# Side-chain swaps in a minibinder against a DUF3617 family protein

The target was a DUF3617 family protein from Pseudomonadota.

Target sequence: MQVRNVVRAMIAGLAATGGLAAAAPAGAPTLAALARIEPGEWQFKALDSDAPPRSICIADARPLIQFGHGNAQCQHKVLVDDANVARVTYVCPGTGHGQTSVKVATQRNFNLETQGILSGAPFDEQYEARRVGDCAAGVARLK

Starting binder sequence: DDFEENYDLDDPFDFLLEFFMQARKRNSKDDIKKWYKLMLRKGLSKEEKKEIFEYIQELYEENPSSKVLLYAIELFKSN

Predicted complex (target, then binder):
């Protein structure tokens, strides 16, 4: 019937810059589910791949919300802040945008789904992450 | 970089359209397949999927030499 894709939604919130009061520093928000993730060495297994798990050392889980975008400066919008689920959209000017969902089953097991655009390239990734212990020397840190 | 001004990225429909347009711009069948799998996972209604399909058909009619648009149409036919 009515074709939504002919009518583009224009949301004014994407162009907001400058403000009267000092805003909190642009950074990863504190979310309840992320606080449950125990620091340590985690093995990330891509769910639709035969690749072996890769190890990542997590001291601060907040960077998970823009997983794969490194130290990019991003603006975040929290869609879900729940004890078991964190879901965030983010926009990194000049680099891309995405949406990440982290579903925490236990303090030592979570699922991460992230999709978006990085430097013009579409990505869609799903991981199961399991804590395997304290970080071994040389394991890359989550950043 | 004006694409954020045209889309509400927390709306699954708009997010998927932006994803599709980037896959199309890259002329990448692999990215179109990735987009299609993501669309199925996002839980769009039958009506929303029909709207996307009709839009892709309109794009193809405007550019019938596009192999990635044809591939996108073929993915819908297999569903």
């Amino acid at each position: 019937m009515q074709v939504r894709n002919v009518v583009r939604a224009m949301i004014a919130g994407l162009a907001a810059t400058g403000g009267l009061a000092a805003a909190a520093p642009a950074g990863a928000p504190t979310l309840a589910a992320l606080a449950r993730i125990e620091p340590g060495e985690w093995q990330f297994k891509a769910l639709d791949s035969d690749a072996p798990p890769r190890s990542i050392c997590i001291a601060d889980a907040r960077p998970l919300i823009q997983f794969g975008h490194g130290n990019a400066q991003c603006q975040h919008k929290v869609l879900v802040d729940d004890a078991n689920v964190a879901r965030v959209t983010y926009v990194c000017p000049g680099t891309g945008h995405g949406q990440t969902s982290v579903k925490v089953a236990t303090q030592r097991n979570f699922n991460l789904e992230t999709q978006g655009i990085l430097s013009g390239a579409p990505f869609d990734e799903q991981y199961e992450a399991r804590r395997v212990g304290d970080c071994a020397a040389g394991v890359a840190r989550l950043k | 970089d004006d694409f954020e001004e045209n889309y509400d990225l927390d709306d699954p429909f708009d997010f998927l359209l932006e994803f599709f347009m980037q896959a199309r711009k890259r002329n990448s069948k692999d990215d179109i397949k990735k987009w299609y799998k993501l669309m199925l996972r996002k839980g769009l209604s039958k009506e929303e999927k029909k709207e996307i399909f009709e839009y892709i058909q309109e794009l193809y009619e405007e550019n019938p030499s596009s192999k990635v648009l044809l591939y996108a149409i073929e993915l819908f036919k297999s569903n």

All structures and binding effects described here came from computation, not measurement.

## 1. R41S and E48Q

Binder R41, on helix 3, formed salt bridges with target E113 and D124 and lay against Q126; binder E48 had no steady contact. In this model, the swaps appeared to leave the binder far worse at binding than the starting design. The mutant could not be placed reliably on the target. Losing a positive charge opposite two acidic residues was the likeliest cause, although R41S was not tested alone.

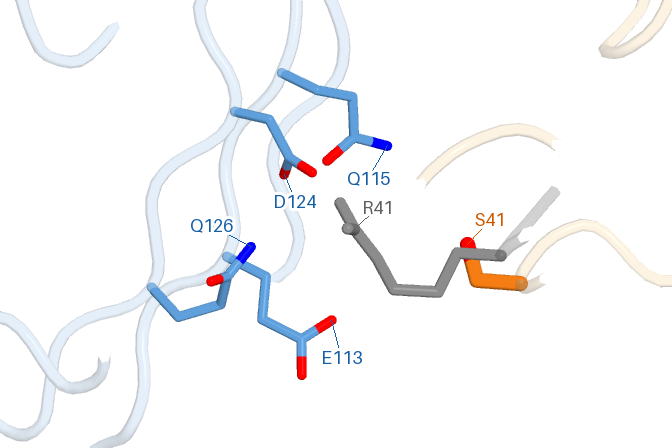
R41S is shown with the old side chain in gray, the new one in orange, and target E113, Q115, D124 and Q126 in blue. Dashes in these pictures mark polar contacts in a single prediction; the discussion ignores those that don't recur across predictions.

## 2. E4L and K42A

Binder K42 hydrogen-bonded to target Q99 and rested against Q115, while binder E4 had no regular partner. The swaps were predicted to render the binder less potent than the starting design. L4 grazed target V91 and H97, A42 lost contact, and in the shifted pose binder R41 lost its salt bridge to target E113. Shortening K42 may have loosened helix 3's hold.

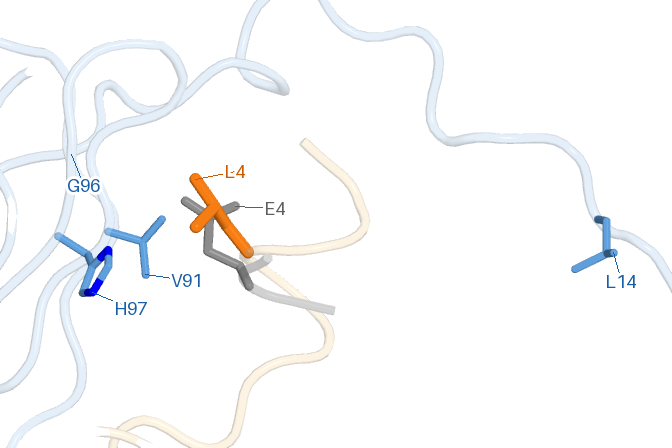
E4L is shown with target V91, G96 and H97.

## 3. Y7L and L38Q

Binder L38 sat against target Q115 and D124; binder Y7 made no lasting contact. In the calculations, the pair appeared to compromise binding severely. No dependable pose emerged. Polar glutamine may have covered the target strands less well than leucine, though Y7L could also have disturbed the binder's loop.

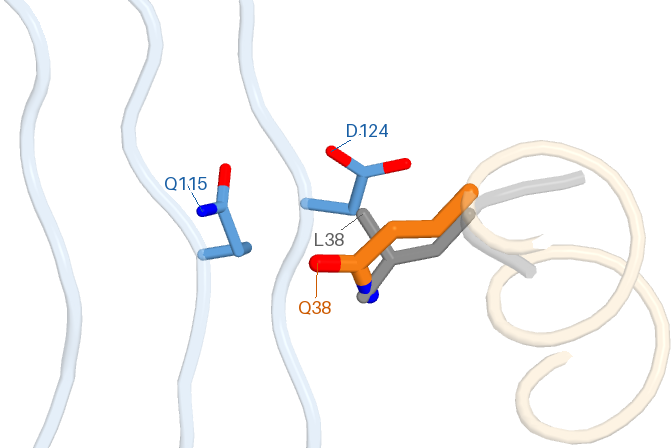
L38Q is shown with target Q115 and D124.

## 4. F19A and Q22W

On binder helix 2, F19 met target P122 and F123, and Q22 met target I117 and P122. The predicted outcome was a large loss of affinity. The complex had no convincing arrangement. Removing the phenyl ring probably cost hydrophobic packing, but crowding by tryptophan could not be excluded.

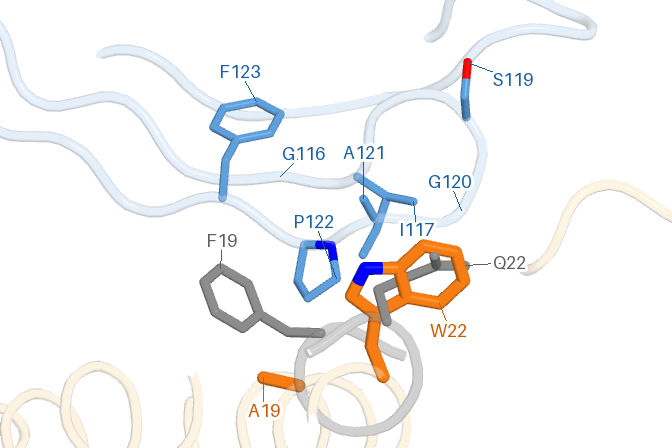
F19A and Q22W are shown with target I117, P122 and F123.

## 5. E4S and F19S

This mutant again replaced the binder ring that met target P122 and F123, along with the unengaged binder E4. As modelled, the swaps left the binder much worse at binding. Its placement was again uncertain. The similar results with alanine and serine suggested that position 19 needed a large nonpolar side chain.

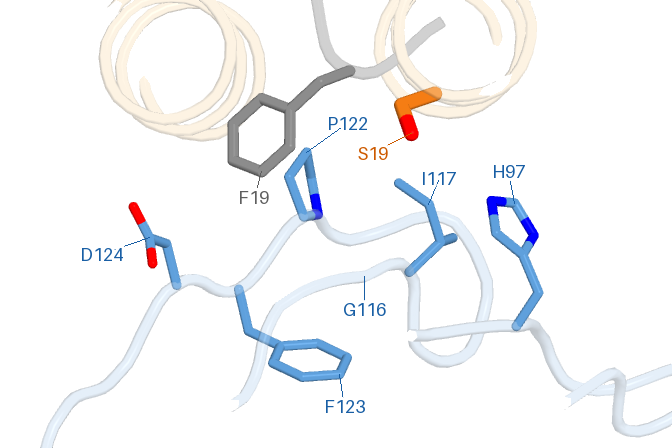
F19S is shown with target G116, P122 and F123.

## 6. D1E and K34A

Binder K34 brushed target P122 and D124, and binder D1 had no stable contact. The pair was expected to make the binder less potent, so the starting sequence remained the best design so far. A34 only skimmed target D124, which binder F19 also reached as the pose shifted. Alanine may have been too short to cover this patch.

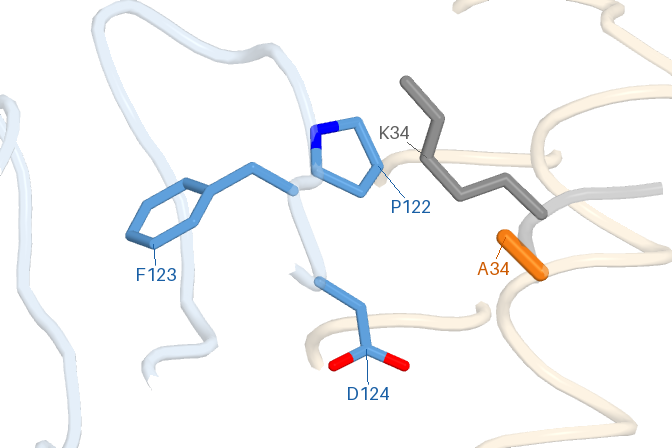
K34A is shown with target P122, F123 and D124.

## 7. D10S and K34M

Binder D10 lay against target K77 and L79, forming a salt bridge with the lysine; binder K34 lightly touched target P122 and D124. In the calculations, the swaps appeared to boost binding, and both were carried forward.

S10 hydrogen-bonded to target K77, and M34 settled against target P122, F123 and D124. The pose shifted, bringing binder F19 onto target G116 and binder R26 onto target P122. Methionine, long like lysine but uncharged, plausibly filled a largely nonpolar patch that alanine could not, although its contribution was not separated from that of D10S.

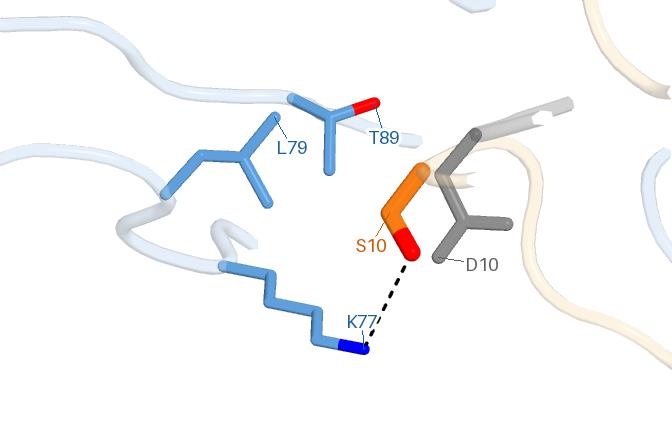
D10S is shown with target K77, L79 and T89.

## 8. D11E and F13L

In the best design so far, binder F13 leaned on target V3, while binder D11 had no steady partner. The predicted outcome was a loss of affinity. Neither new residue held a contact, so the smaller leucine may have given up useful packing near the target's N-terminus.

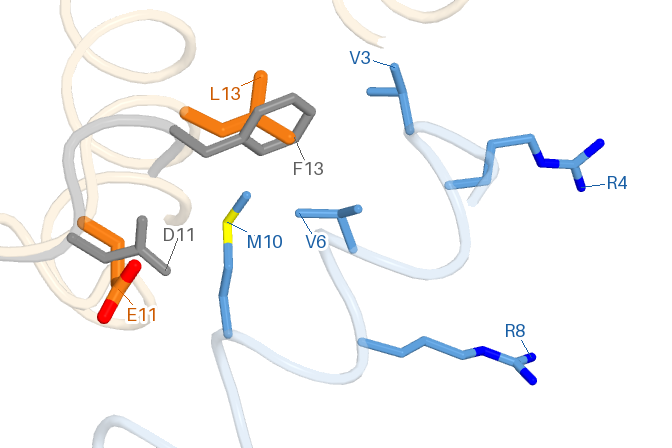
D11E and F13L are shown with target V3, R4 and V6.

## 9. A23S and R26E

Binder A23 just reached target P122, and binder R26 lay along target A121 and P122. In this model, the swaps appeared to leave the binder worse at binding. S23 kept the faint contact, whereas E26 disengaged. Glutamate probably lacked the reach that let arginine cover these nonpolar residues.

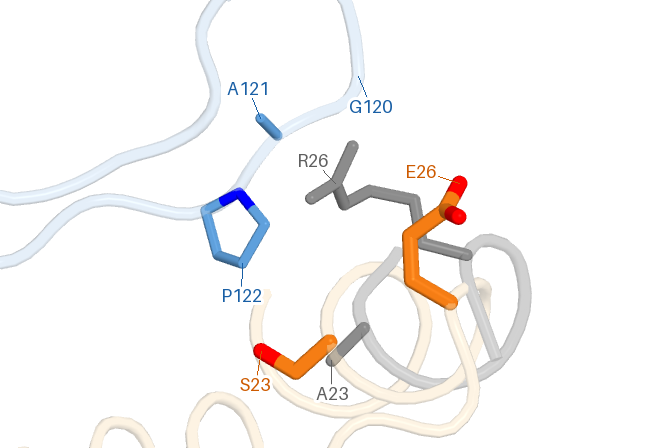
A23S and R26E are shown with target G120, A121 and P122.

## 10. D11W and L17M

Neither binder D11 nor L17 consistently touched the target. The swaps were predicted to render the binder far less potent than the best design so far. The pose shifted: binder M17 and Y55 met target V7, binder D14 met target M10, and binder F19 left target G116. These N-terminal contacts may have come at the expense of the main site.

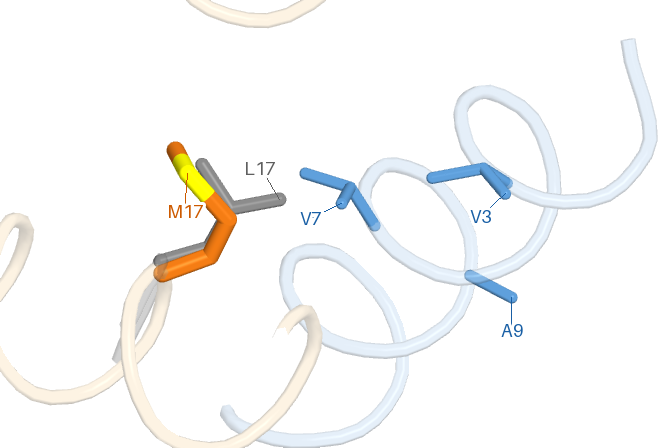
L17M is shown with target V3, V7 and A9.

## 11. D8Q and A23P

Binder D8 and A23 made glancing contacts with target K77 and P122, respectively. Computationally, the pair appeared to compromise binding badly. No trustworthy pose was found. Proline, which lacks a backbone amide hydrogen, may have distorted helix 2, while D8Q removed a negative charge near the target lysine.

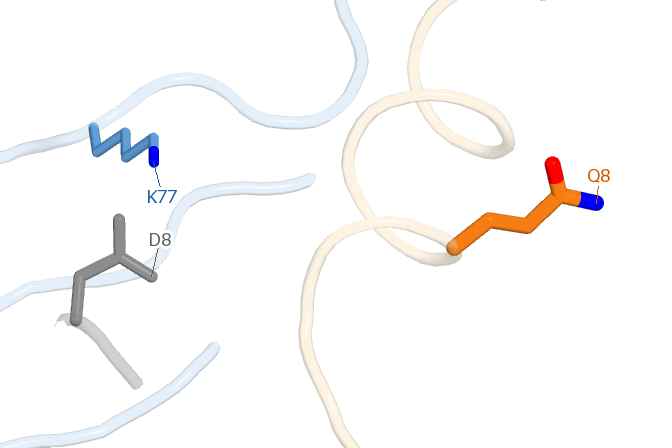
D8Q is shown with target K77, with the mutant laid onto the earlier design's pose.

## 12. Q22Y and K42M

Binder Q22 rested on target I117, and binder K42 hydrogen-bonded to target Q99 and Q115. The predicted outcome was a gain of affinity, and this mutant became the best design so far.

In a shifted pose, Y22 covered target I117 and G120, M42 only grazed target Q99, and binder R41 left target Q126. A flat ring against isoleucine and glycine may have outweighed the lost hydrogen bonds. Methionine may also have preserved useful bulk that K42A had removed; neither swap was isolated.

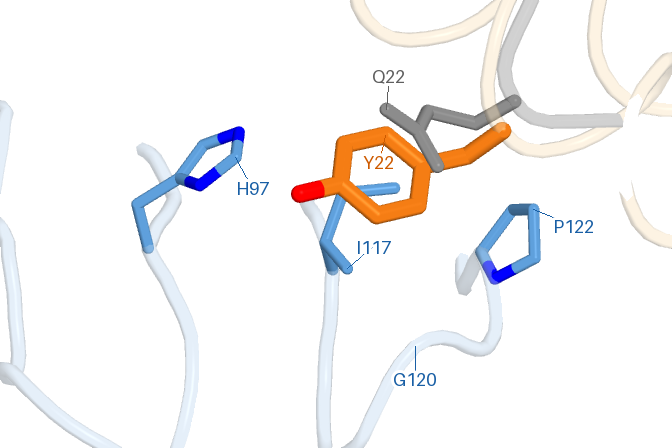
Q22Y is shown with target H97, I117, G120 and P122.

## 13. E4Y and K50E

Binder E4 now brushed target R8, while binder K50 had no lasting contact. As modelled, the swaps left the binder about as good at binding as before, and they were not kept. The pose shifted, with Y4 lying against target H97 and hydrogen-bonding to it; binder E50 stayed unengaged. The contacts did not explain the absence of a gain.

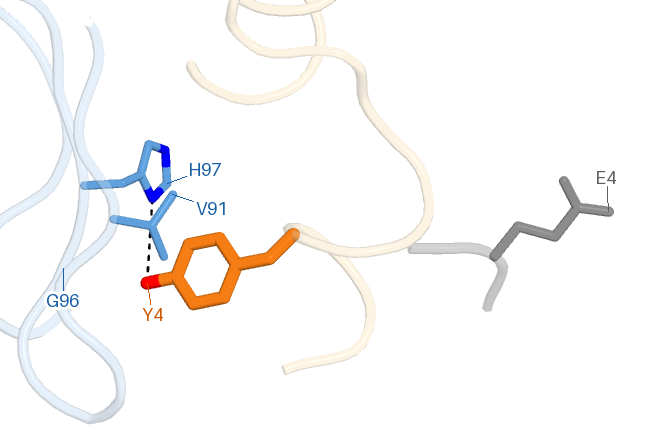
E4Y is shown with target V91, G96 and H97, with the old binder laid onto the new pose.

## 14. L17V and F19R

Binder F19 pressed against target G116, P122 and F123; binder L17 had no regular partner. The pair was expected to make the binder far less potent. R19 retained target P122 and hydrogen-bonded to the F123 backbone, while binder V17 stayed unengaged. As the pose shifted, binder Y22 replaced E18 against target H97. Arginine's length and hydrogen bond apparently could not substitute for a nonpolar ring.

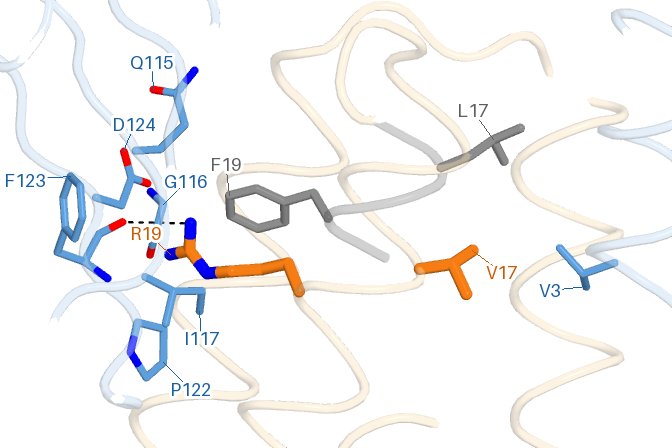
L17V and F19R are shown with target V3, G116, P122 and F123.

## 15. E5D and E51D

Neither binder glutamate steadily contacted the target in the best design so far. In the calculations, the swaps appeared roughly neutral, and neither was retained. The pose shifted, but D5 remained unengaged and D51 only skimmed target M1. Keeping the same charges outside the main interface probably changed little.

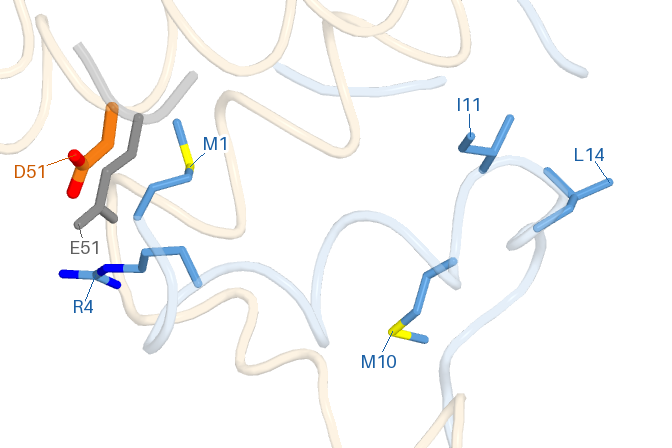
E51D is shown with target M1, R4 and M10.

## 16. E18V and R24E

Binder E18 lay against target H97, and binder R24 had no stable contact. The predicted outcome was a gain of affinity, and both swaps were kept. In the shifted pose, V18 scarcely reached target H97 and binder E24 had no partner. The contacts did not explain the gain; altered charge along helix 2 was one possibility.

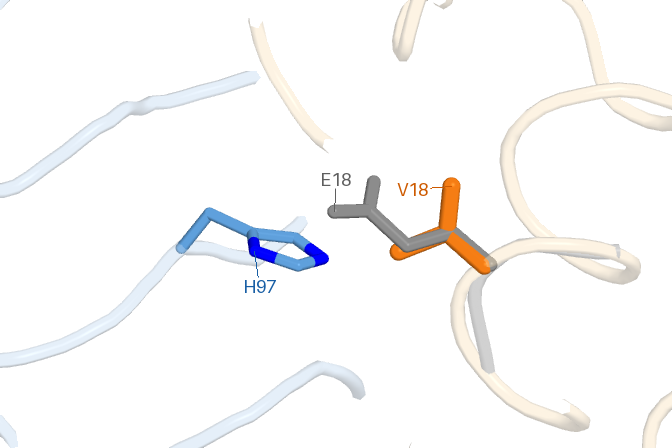
E18V is shown with target H97.

## The final design and the target's preferences

Mutant 16 was the best overall, carrying D10S, E18V, Q22Y, R24E, K34M and K42M. It was predicted to bind far better than the starting design, with a confidently modelled interface.

Final binder sequence: DDFEENYDLSDPFDFLLVFFMYAEKRNSKDDIKMWYKLMLRMGLSKEEKKEIFEYIQELYEENPSSKVLLYAIELFKSN

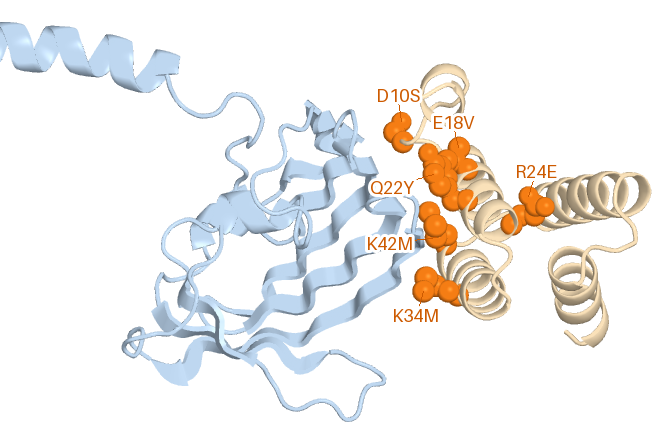
The final complex is shown with the target in pale blue, the binder in pale orange, and side chains that differ from the start as orange spheres.

The predictions favored a largely nonpolar binder face over the target surface around I117, P122 and F123. It comprised phenylalanine at binder position 19, tyrosine at 22, a long arginine at 26, methionine at 34 and leucine at 38. Binder F15, never varied, covered target G98, Q99 and Q115. Around this face they favored polar partners: binder R41 opposite target E113 and D124, and binder D8 and S10 beside target K77. Hydrogen bonds from binder position 42 appeared dispensable.

The predictions disfavored small or charged residues at binder position 19, serine at 41, glutamine at 38, glutamate at 26, alanine at 34 or 42, and proline within helix 2. Extra contacts with the target's N-terminal segment or H97 did not ensure a gain. Because every mutant carried two swaps, these preferences remained inferences.